# Reading a minibinder interface on YbeY

The binder covers a surface of the Mycoplasmatota endoribonuclease YbeY where a helix lies beside several strands and their loops, mixing aromatic and aliphatic side chains with polar and charged ones.

Target sequence: MKVEFHNQTEENVTKVKTLIRGIFKTIEADKNMQVIFVSPDTIQEINRTYRDKDKVTDVISFPNDDEMDDSFGDIFICLDRAREQASEYGHSFEREVGFLSVHGYLHLIGYDHQTKEEEIEMFTKQEEILAKANLKREVVKWIFKKL

Starting binder, 71 residues: SDKRMSEKETKFMLGLQLRLMRVLLKKQGFSEEKIREAERIVEEEWRKNPYNPTILEIVKLVEKVVELVRQ

A model of the two together, with the target as the first chain:
Amino acid sequence: MKVEFHNQTEENVTKVKTLIRGIFKTIEADKNMQVIFVSPDTIQEINRTYRDKDKVTDVISFPNDDEMDDSFGDIFICLDRAREQASEYGHSFEREVGFLSVHGYLHLIGYDHQTKEEEIEMFTKQEEILAKANLKREVVKWIFKKL
Amino acid sequence: SDKRMSEKETKFMLGLQLRLMRVLLKKQGFSEEKIREAERIVEEEWRKNPYNPTILEIVKLVEKVVELVRQ
Repeated sequence: MKVEFHNQTEENVTKVKTLIRGIFKTIEADKNMQVIFVSPDTIQEINRTYRDKDKVTDVISFPNDDEMDDSFGDIFICLDRAREQASEYGHSFEREVGFLSVHGYLHLIGYDHQTKEEEIEMFTKQEEILAKANLKREVVKWIFKKL
Repeated sequence: SDKRMSEKETKFMLGLQLRLMRVLLKKQGFSEEKIREAERIVEEEWRKNPYNPTILEIVKLVEKVVELVRQ
């Protein structure tokens, strides 16, 4: 699966892009998606405007509702928040970013976690994708925390 | 990174503004006809004054266009 990247931060994202491309290389799809790296202030404003939550968050997904478009949609990732979460949970930054990108992708294609059944289905698919990318399962605990 | 914005990046930023605006207008219950009117306003402004907004500026401009269309 192809991923297009847009960096709206001051940091170098070359290694992050390589990681995410590697994960999504294992996924067969006829559409791409956009991953946009943003500052904490920017994702907080998006979160406020679209989700009515005036807080910094780690990832926000906007599914594309235009079926003729060749994109699943847009994923906004805050790498500063991902670093804080990786440190807090005691796993690598790479694993945290990998998880956030897969989580965002599953939302773009219609997964949710409003019910227990949906939560299990989404979790199972996340673990399947991350396992193919040779990433650990250490994020399971904090996924339930966000739910 | 490079301070010059390529034609591809300019097209991406306009597209993103239009997508984000459409999401917000739908959330607020505007008709498809009003949404297309707002899209035309944004496209014309970009044509007249091509610039490189940040995503934060785009989000704030989207809110401003929503208020204009409400009138």

Every structure and outcome here is computed, and no measurement of affinity backs any of them. Each mutant carries one replacement and is compared with the incumbent, the best design so far.

## 1. L20->R

What happens when arginine replaces leucine in the binder's first helix?

Prediction: L20->R scores above the starting design and becomes the incumbent. Leucine packs against target Y50, F62 and F76 and makes a backbone hydrogen bond to Y50. Arginine keeps the Y50 and F62 packing, hydrogen-bonds to target N64 and the backbone of F62 and P63, and takes over binder R19's salt bridge with target D74. Its long stem and charged tip seem to suit this border between aromatic and polar surface. The pose also shifts, bringing binder D2 to target S39 and T42, so the gain may not be purely local.

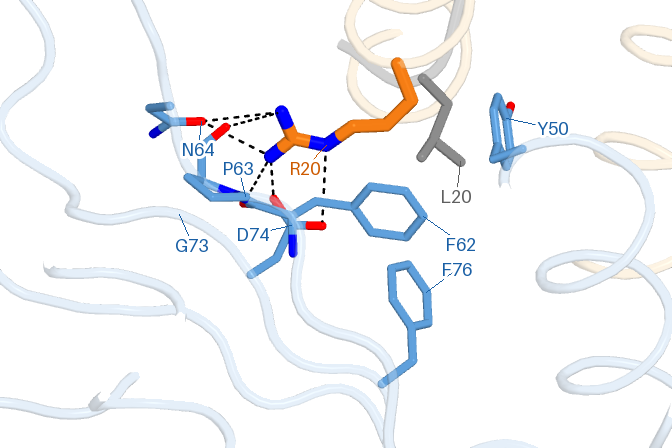
L20->R among target Y50, F62, P63, N64 and D74, with the old side chain gray, the new one orange and the target's residues blue. The close-ups each come from a single predicted structure, whose polar contacts are dashed; the description keeps to bonds found in a majority of the models.

## 2. R19->A

How does alanine fare at the neighboring position?

Prediction: R19->A comes out far behind. In the incumbent, R19 hydrogen-bonds to target N64 and forms a salt bridge with D69. Alanine can do neither, and the mutant has no reliable modelled pose, which suggests that these polar links help position the binder.

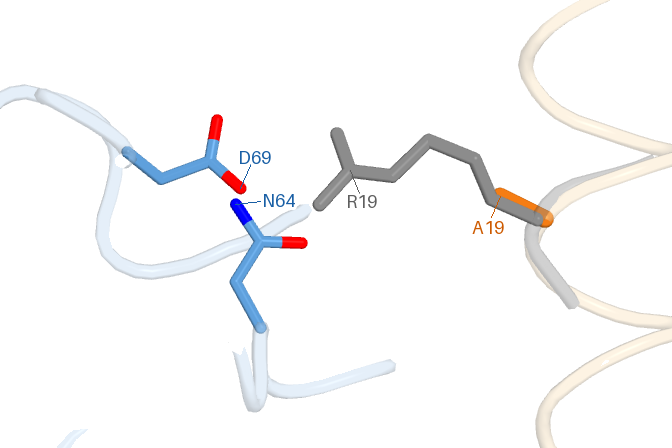
R19->A laid onto the incumbent's pose, with target N64 and D69.

## 3. D2->R

What does a charge reversal in the binder's N-terminal loop do?

Prediction: D2->R is expected to reduce affinity sharply. Aspartate rests on target Q8 and hydrogen-bonds to S39 and T42. Arginine pairs with target D41 instead, while binder K3 loses its backbone bond to target Q8, and binder M13 and I55 lose packing on target Q8 and V38. The new salt bridge apparently cannot repay those losses.

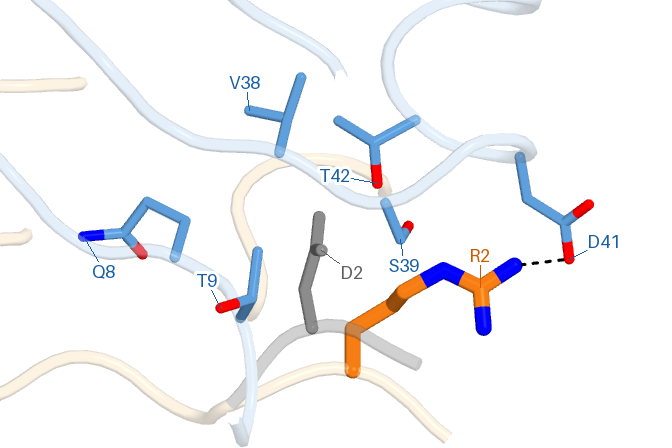
D2->R near target Q8, S39, D41 and T42.

## 4. K3->E

And the opposite reversal, one residue along?

Prediction: K3->E scores far below the incumbent. K3 hydrogen-bonds to the backbone of target N7, packs on Q8 and pairs with it backbone to backbone. Glutamate only grazes target Q8, T9 and E10. Repulsion from E10 may help push the loop away.

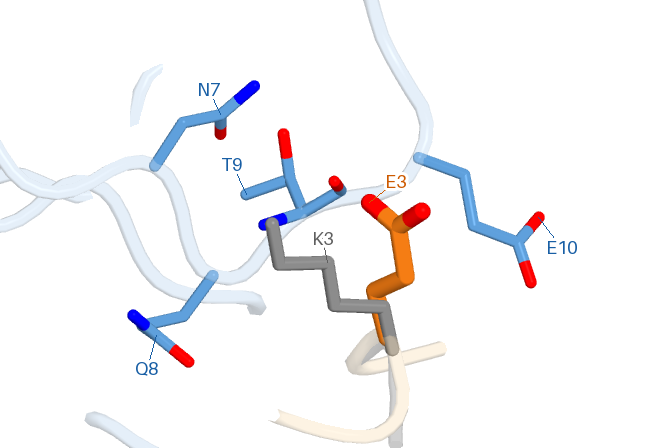
K3->E beside target N7, Q8, T9 and E10.

## 5. L16->K

How does lysine compare with the first-helix leucine that lies against target D74?

Prediction: L16->K is plainly harmful in the model. Lysine keeps the packing on D74, adds a salt bridge to it and hydrogen-bonds to target Q34. However, binder R20 loses its bonds to target N64 and the F62 backbone, though it gains packing on F76. The new polar contacts seem to come at R20's expense.

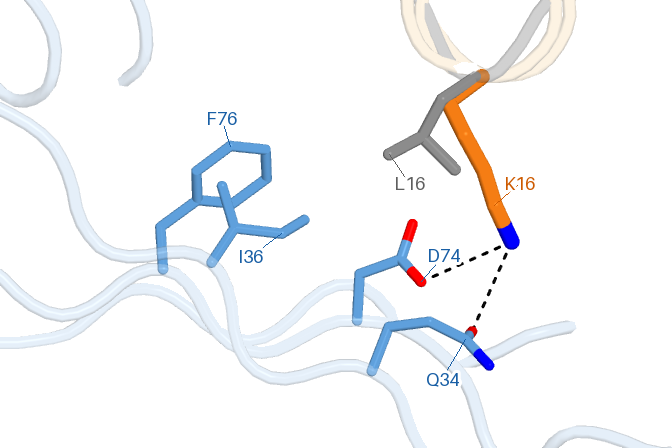
L16->K with target Q34, I36, D74 and F76.

## 6. L16->H

What about histidine at the same position?

Prediction: L16->H comes out far behind. Where leucine simply packs on target D74, histidine also hydrogen-bonds to it and touches F76, but binder R20 loses its D74 salt bridge and its bond to the target's F62 backbone. Both polar replacements engage D74 and disturb R20, so a nonpolar neighbor probably serves that arginine better.

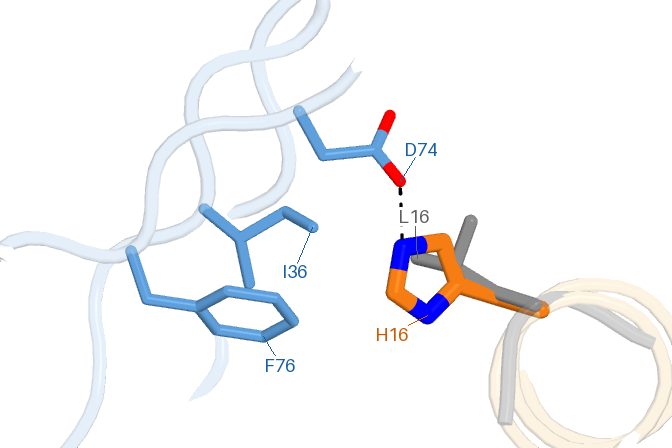
L16->H with target I36, D74 and F76.

## 7. E63->K

What follows from a positive charge at this spot in the binder's third helix?

Prediction: E63->K scores about level with the incumbent, which stays. Glutamate forms a salt bridge with target R48 but sits near the like-charged E45. Lysine bridges to E45, sits near R48 and packs on T49. One attraction and one repulsion remain, which may explain the tie.

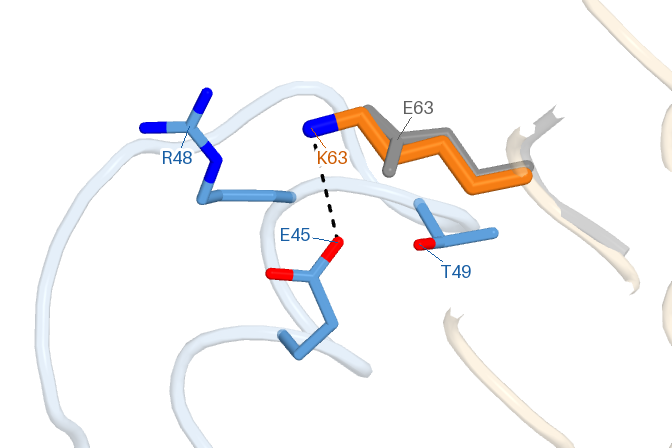
E63->K facing target E45, R48 and T49.

## 8. V23->F

Does a larger side chain matter here on the first helix?

Prediction: V23->F is predicted to be harmless but no real help, and is not kept. Valine has no lasting contact with the target in the incumbent. Phenylalanine reaches target D65, but a carboxylate probably offers the ring little hydrophobic reward.

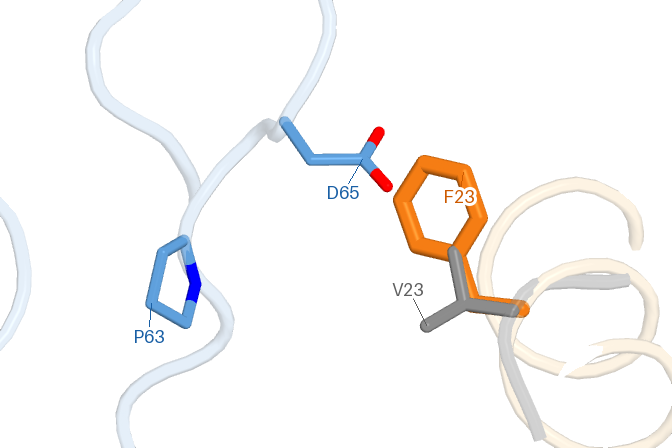
V23->F near target P63 and D65.

## 9. D2->K

How does lysine do in place of the loop aspartate?

Prediction: D2->K is expected to reduce affinity. The bonds to target S39 and T42 disappear, and lysine merely brushes E10. Binder K3, M13 and I55 lose the same contacts as with arginine. A short hydrogen-bond acceptor appears to seat this loop better than either long cation.

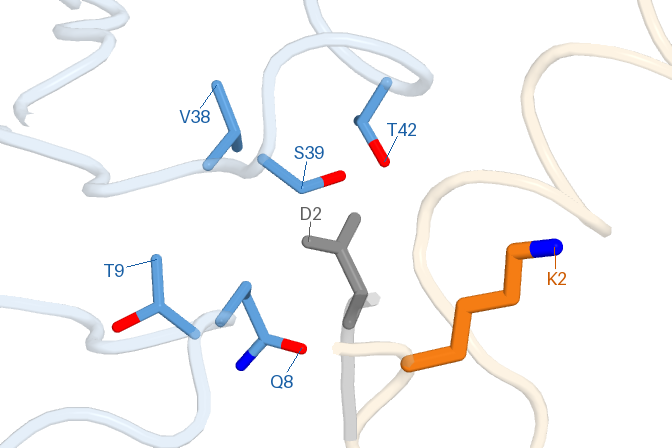
D2->K near target Q8, T9, S39 and T42.

## 10. V59->K

What if a third-helix valine facing target E45 becomes lysine?

Prediction: V59->K scores far below the incumbent. Valine packs against E45, I46 and T49 on the target's helix, whereas the mutant yields no dependable pose. Despite the nearby acid, a long charged side chain probably fits badly where the two helices meet.

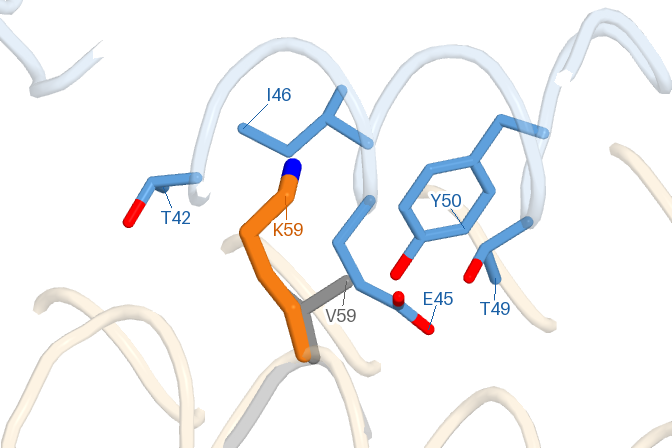
V59->K laid onto the incumbent's pose, with target E45, I46, T49 and Y50.

## 11. R19->K

How do the two basic side chains compare at binder position 19?

Prediction: R19->K is expected to leave affinity about unchanged, so arginine stays. Lysine reproduces both the hydrogen bond to target N64 and the salt bridge with D69. Set beside the alanine result, this suggests that reach and a charged donor matter more than the exact tip.

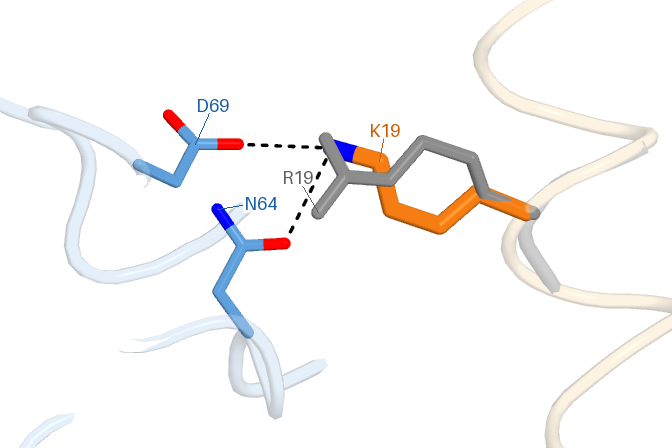
R19->K with target N64 and D69.

## 12. E63->R

What does arginine do between target E45 and R48?

Prediction: E63->R comes out ahead and is carried forward. Like lysine, it trades glutamate's bridge to R48 for one to E45, lies near R48's like charge and touches target T49. It also packs against E45 and R48 themselves. Since lysine only ties, the broader contact of the flat guanidinium group is a likelier explanation than charge alone.

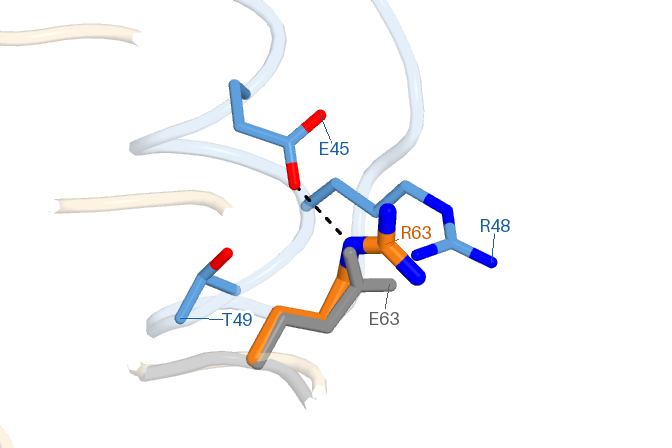
E63->R facing target E45, R48 and T49.

## 13. P53->A

What is the effect of alanine in the loop before the binder's third helix?

Prediction: P53->A scores below the incumbent. Neither residue holds a stable contact with the target, so the contacts do not explain this. Proline may stiffen the loop and help place the helix.

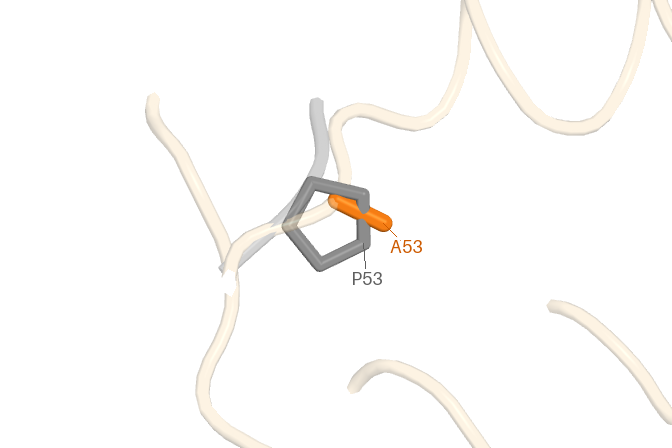
P53->A, with no target residue near enough to be drawn.

## 14. Q17->F

What happens when a first-helix glutamine beside target Y50 becomes aromatic?

Prediction: Q17->F is predicted to be helpful, and the mutant becomes the incumbent. Glutamine packs on Y50 and hydrogen-bonds to it through both side chain and backbone. Phenylalanine keeps the backbone bond and packs on target I46, Y50 and F76, plausibly filling a hydrophobic patch. Binder L16 gains target F76, and binder M13 moves from target Q8 to H6. The gain survives the loss of binder R19's bridge to target D69 and binder R20's bond to the target's F62 backbone.

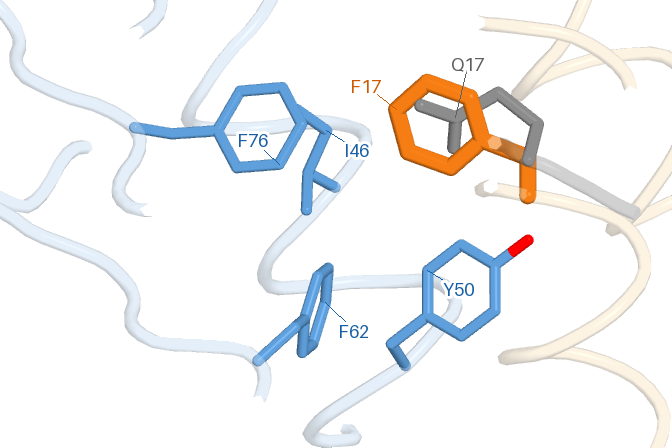
Q17->F among target I46, Y50, F62 and F76.

## 15. R20->M

With F17 in place, how does methionine fare at binder position 20?

Prediction: R20->M is expected to reduce affinity greatly. Arginine now packs on target Y50 and F62 and hydrogen-bonds to the P63 backbone. Methionine adds packing on I46 and F76 and a backbone bond to Y50, but loses the P63 bond. Binder R19 returns to target D74, while binder K3 and M13 let go of target N7, Q8 and H6. As leucine also trails arginine, the polar tip probably helps set the whole pose.

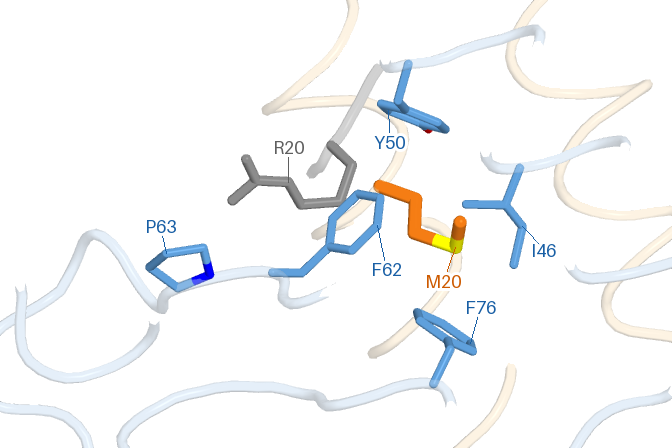
R20->M among target I46, Y50, F62, P63 and F76.

## 16. L56->A

What comes of shortening this third-helix leucine?

Prediction: L56->A roughly ties in the prediction and is not adopted. Leucine packs on target E45, while alanine only skims T42 and E45. Binder R63 gains a hydrogen bond to target T49, and binder K3 loses its bond to target N7. Leucine's bulk seems dispensable.

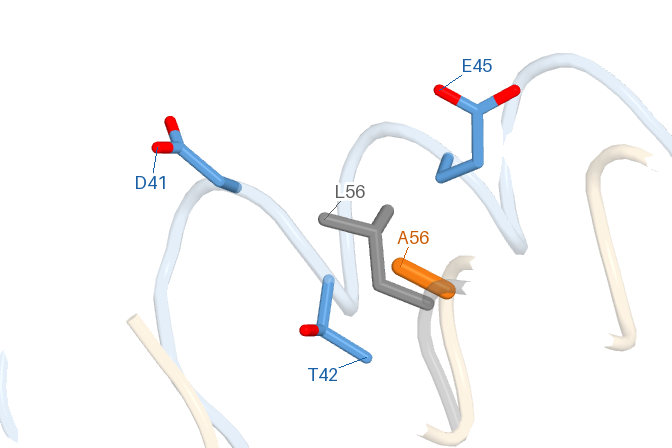
L56->A near target D41, T42 and E45.

## What the target wants

The best design combines L20->R, E63->R and Q17->F. It scores far above the start, and its interface is predicted with confidence.

Final binder: SDKRMSEKETKFMLGLFLRRMRVLLKKQGFSEEKIREAERIVEEEWRKNPYNPTILEIVKLVRKVVELVRQ

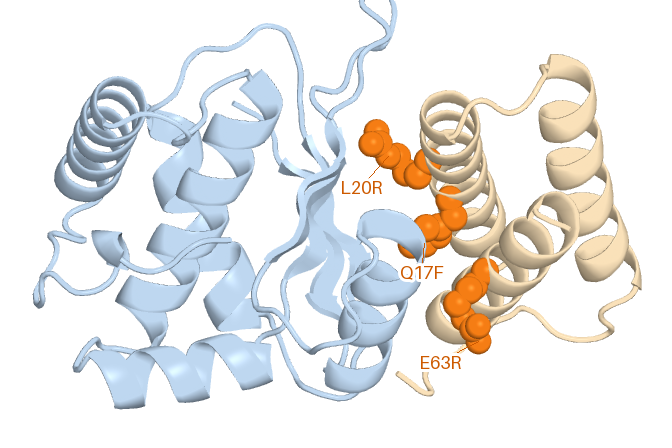
The whole final complex, target pale blue and binder pale orange, with side chains that differ from the start as orange spheres.

The predictions favor a hydrophobic center, with binder F17 on target I46, Y50 and F76, flanked by nonpolar L16 and compact V59. At its borders they favor arginine: binder R20 lies on target Y50 and F62 and bonds to the P63 backbone, while binder R63 packs along the target's helix and pairs with E45.

They also favor keeping binder K3 against target N7 and Q8, along with binder D2, P53 and arginine or lysine at 19, although those three make no steady contact in the final model. Binder positions 23 and 56 tolerate the replacements tried.

The predictions argue against charge reversals in the N-terminal loop, polar side chains at 16, lysine at 59 and purely hydrophobic ones at 20. A new salt bridge or extra packing appears to be a poor trade when it unseats contacts elsewhere.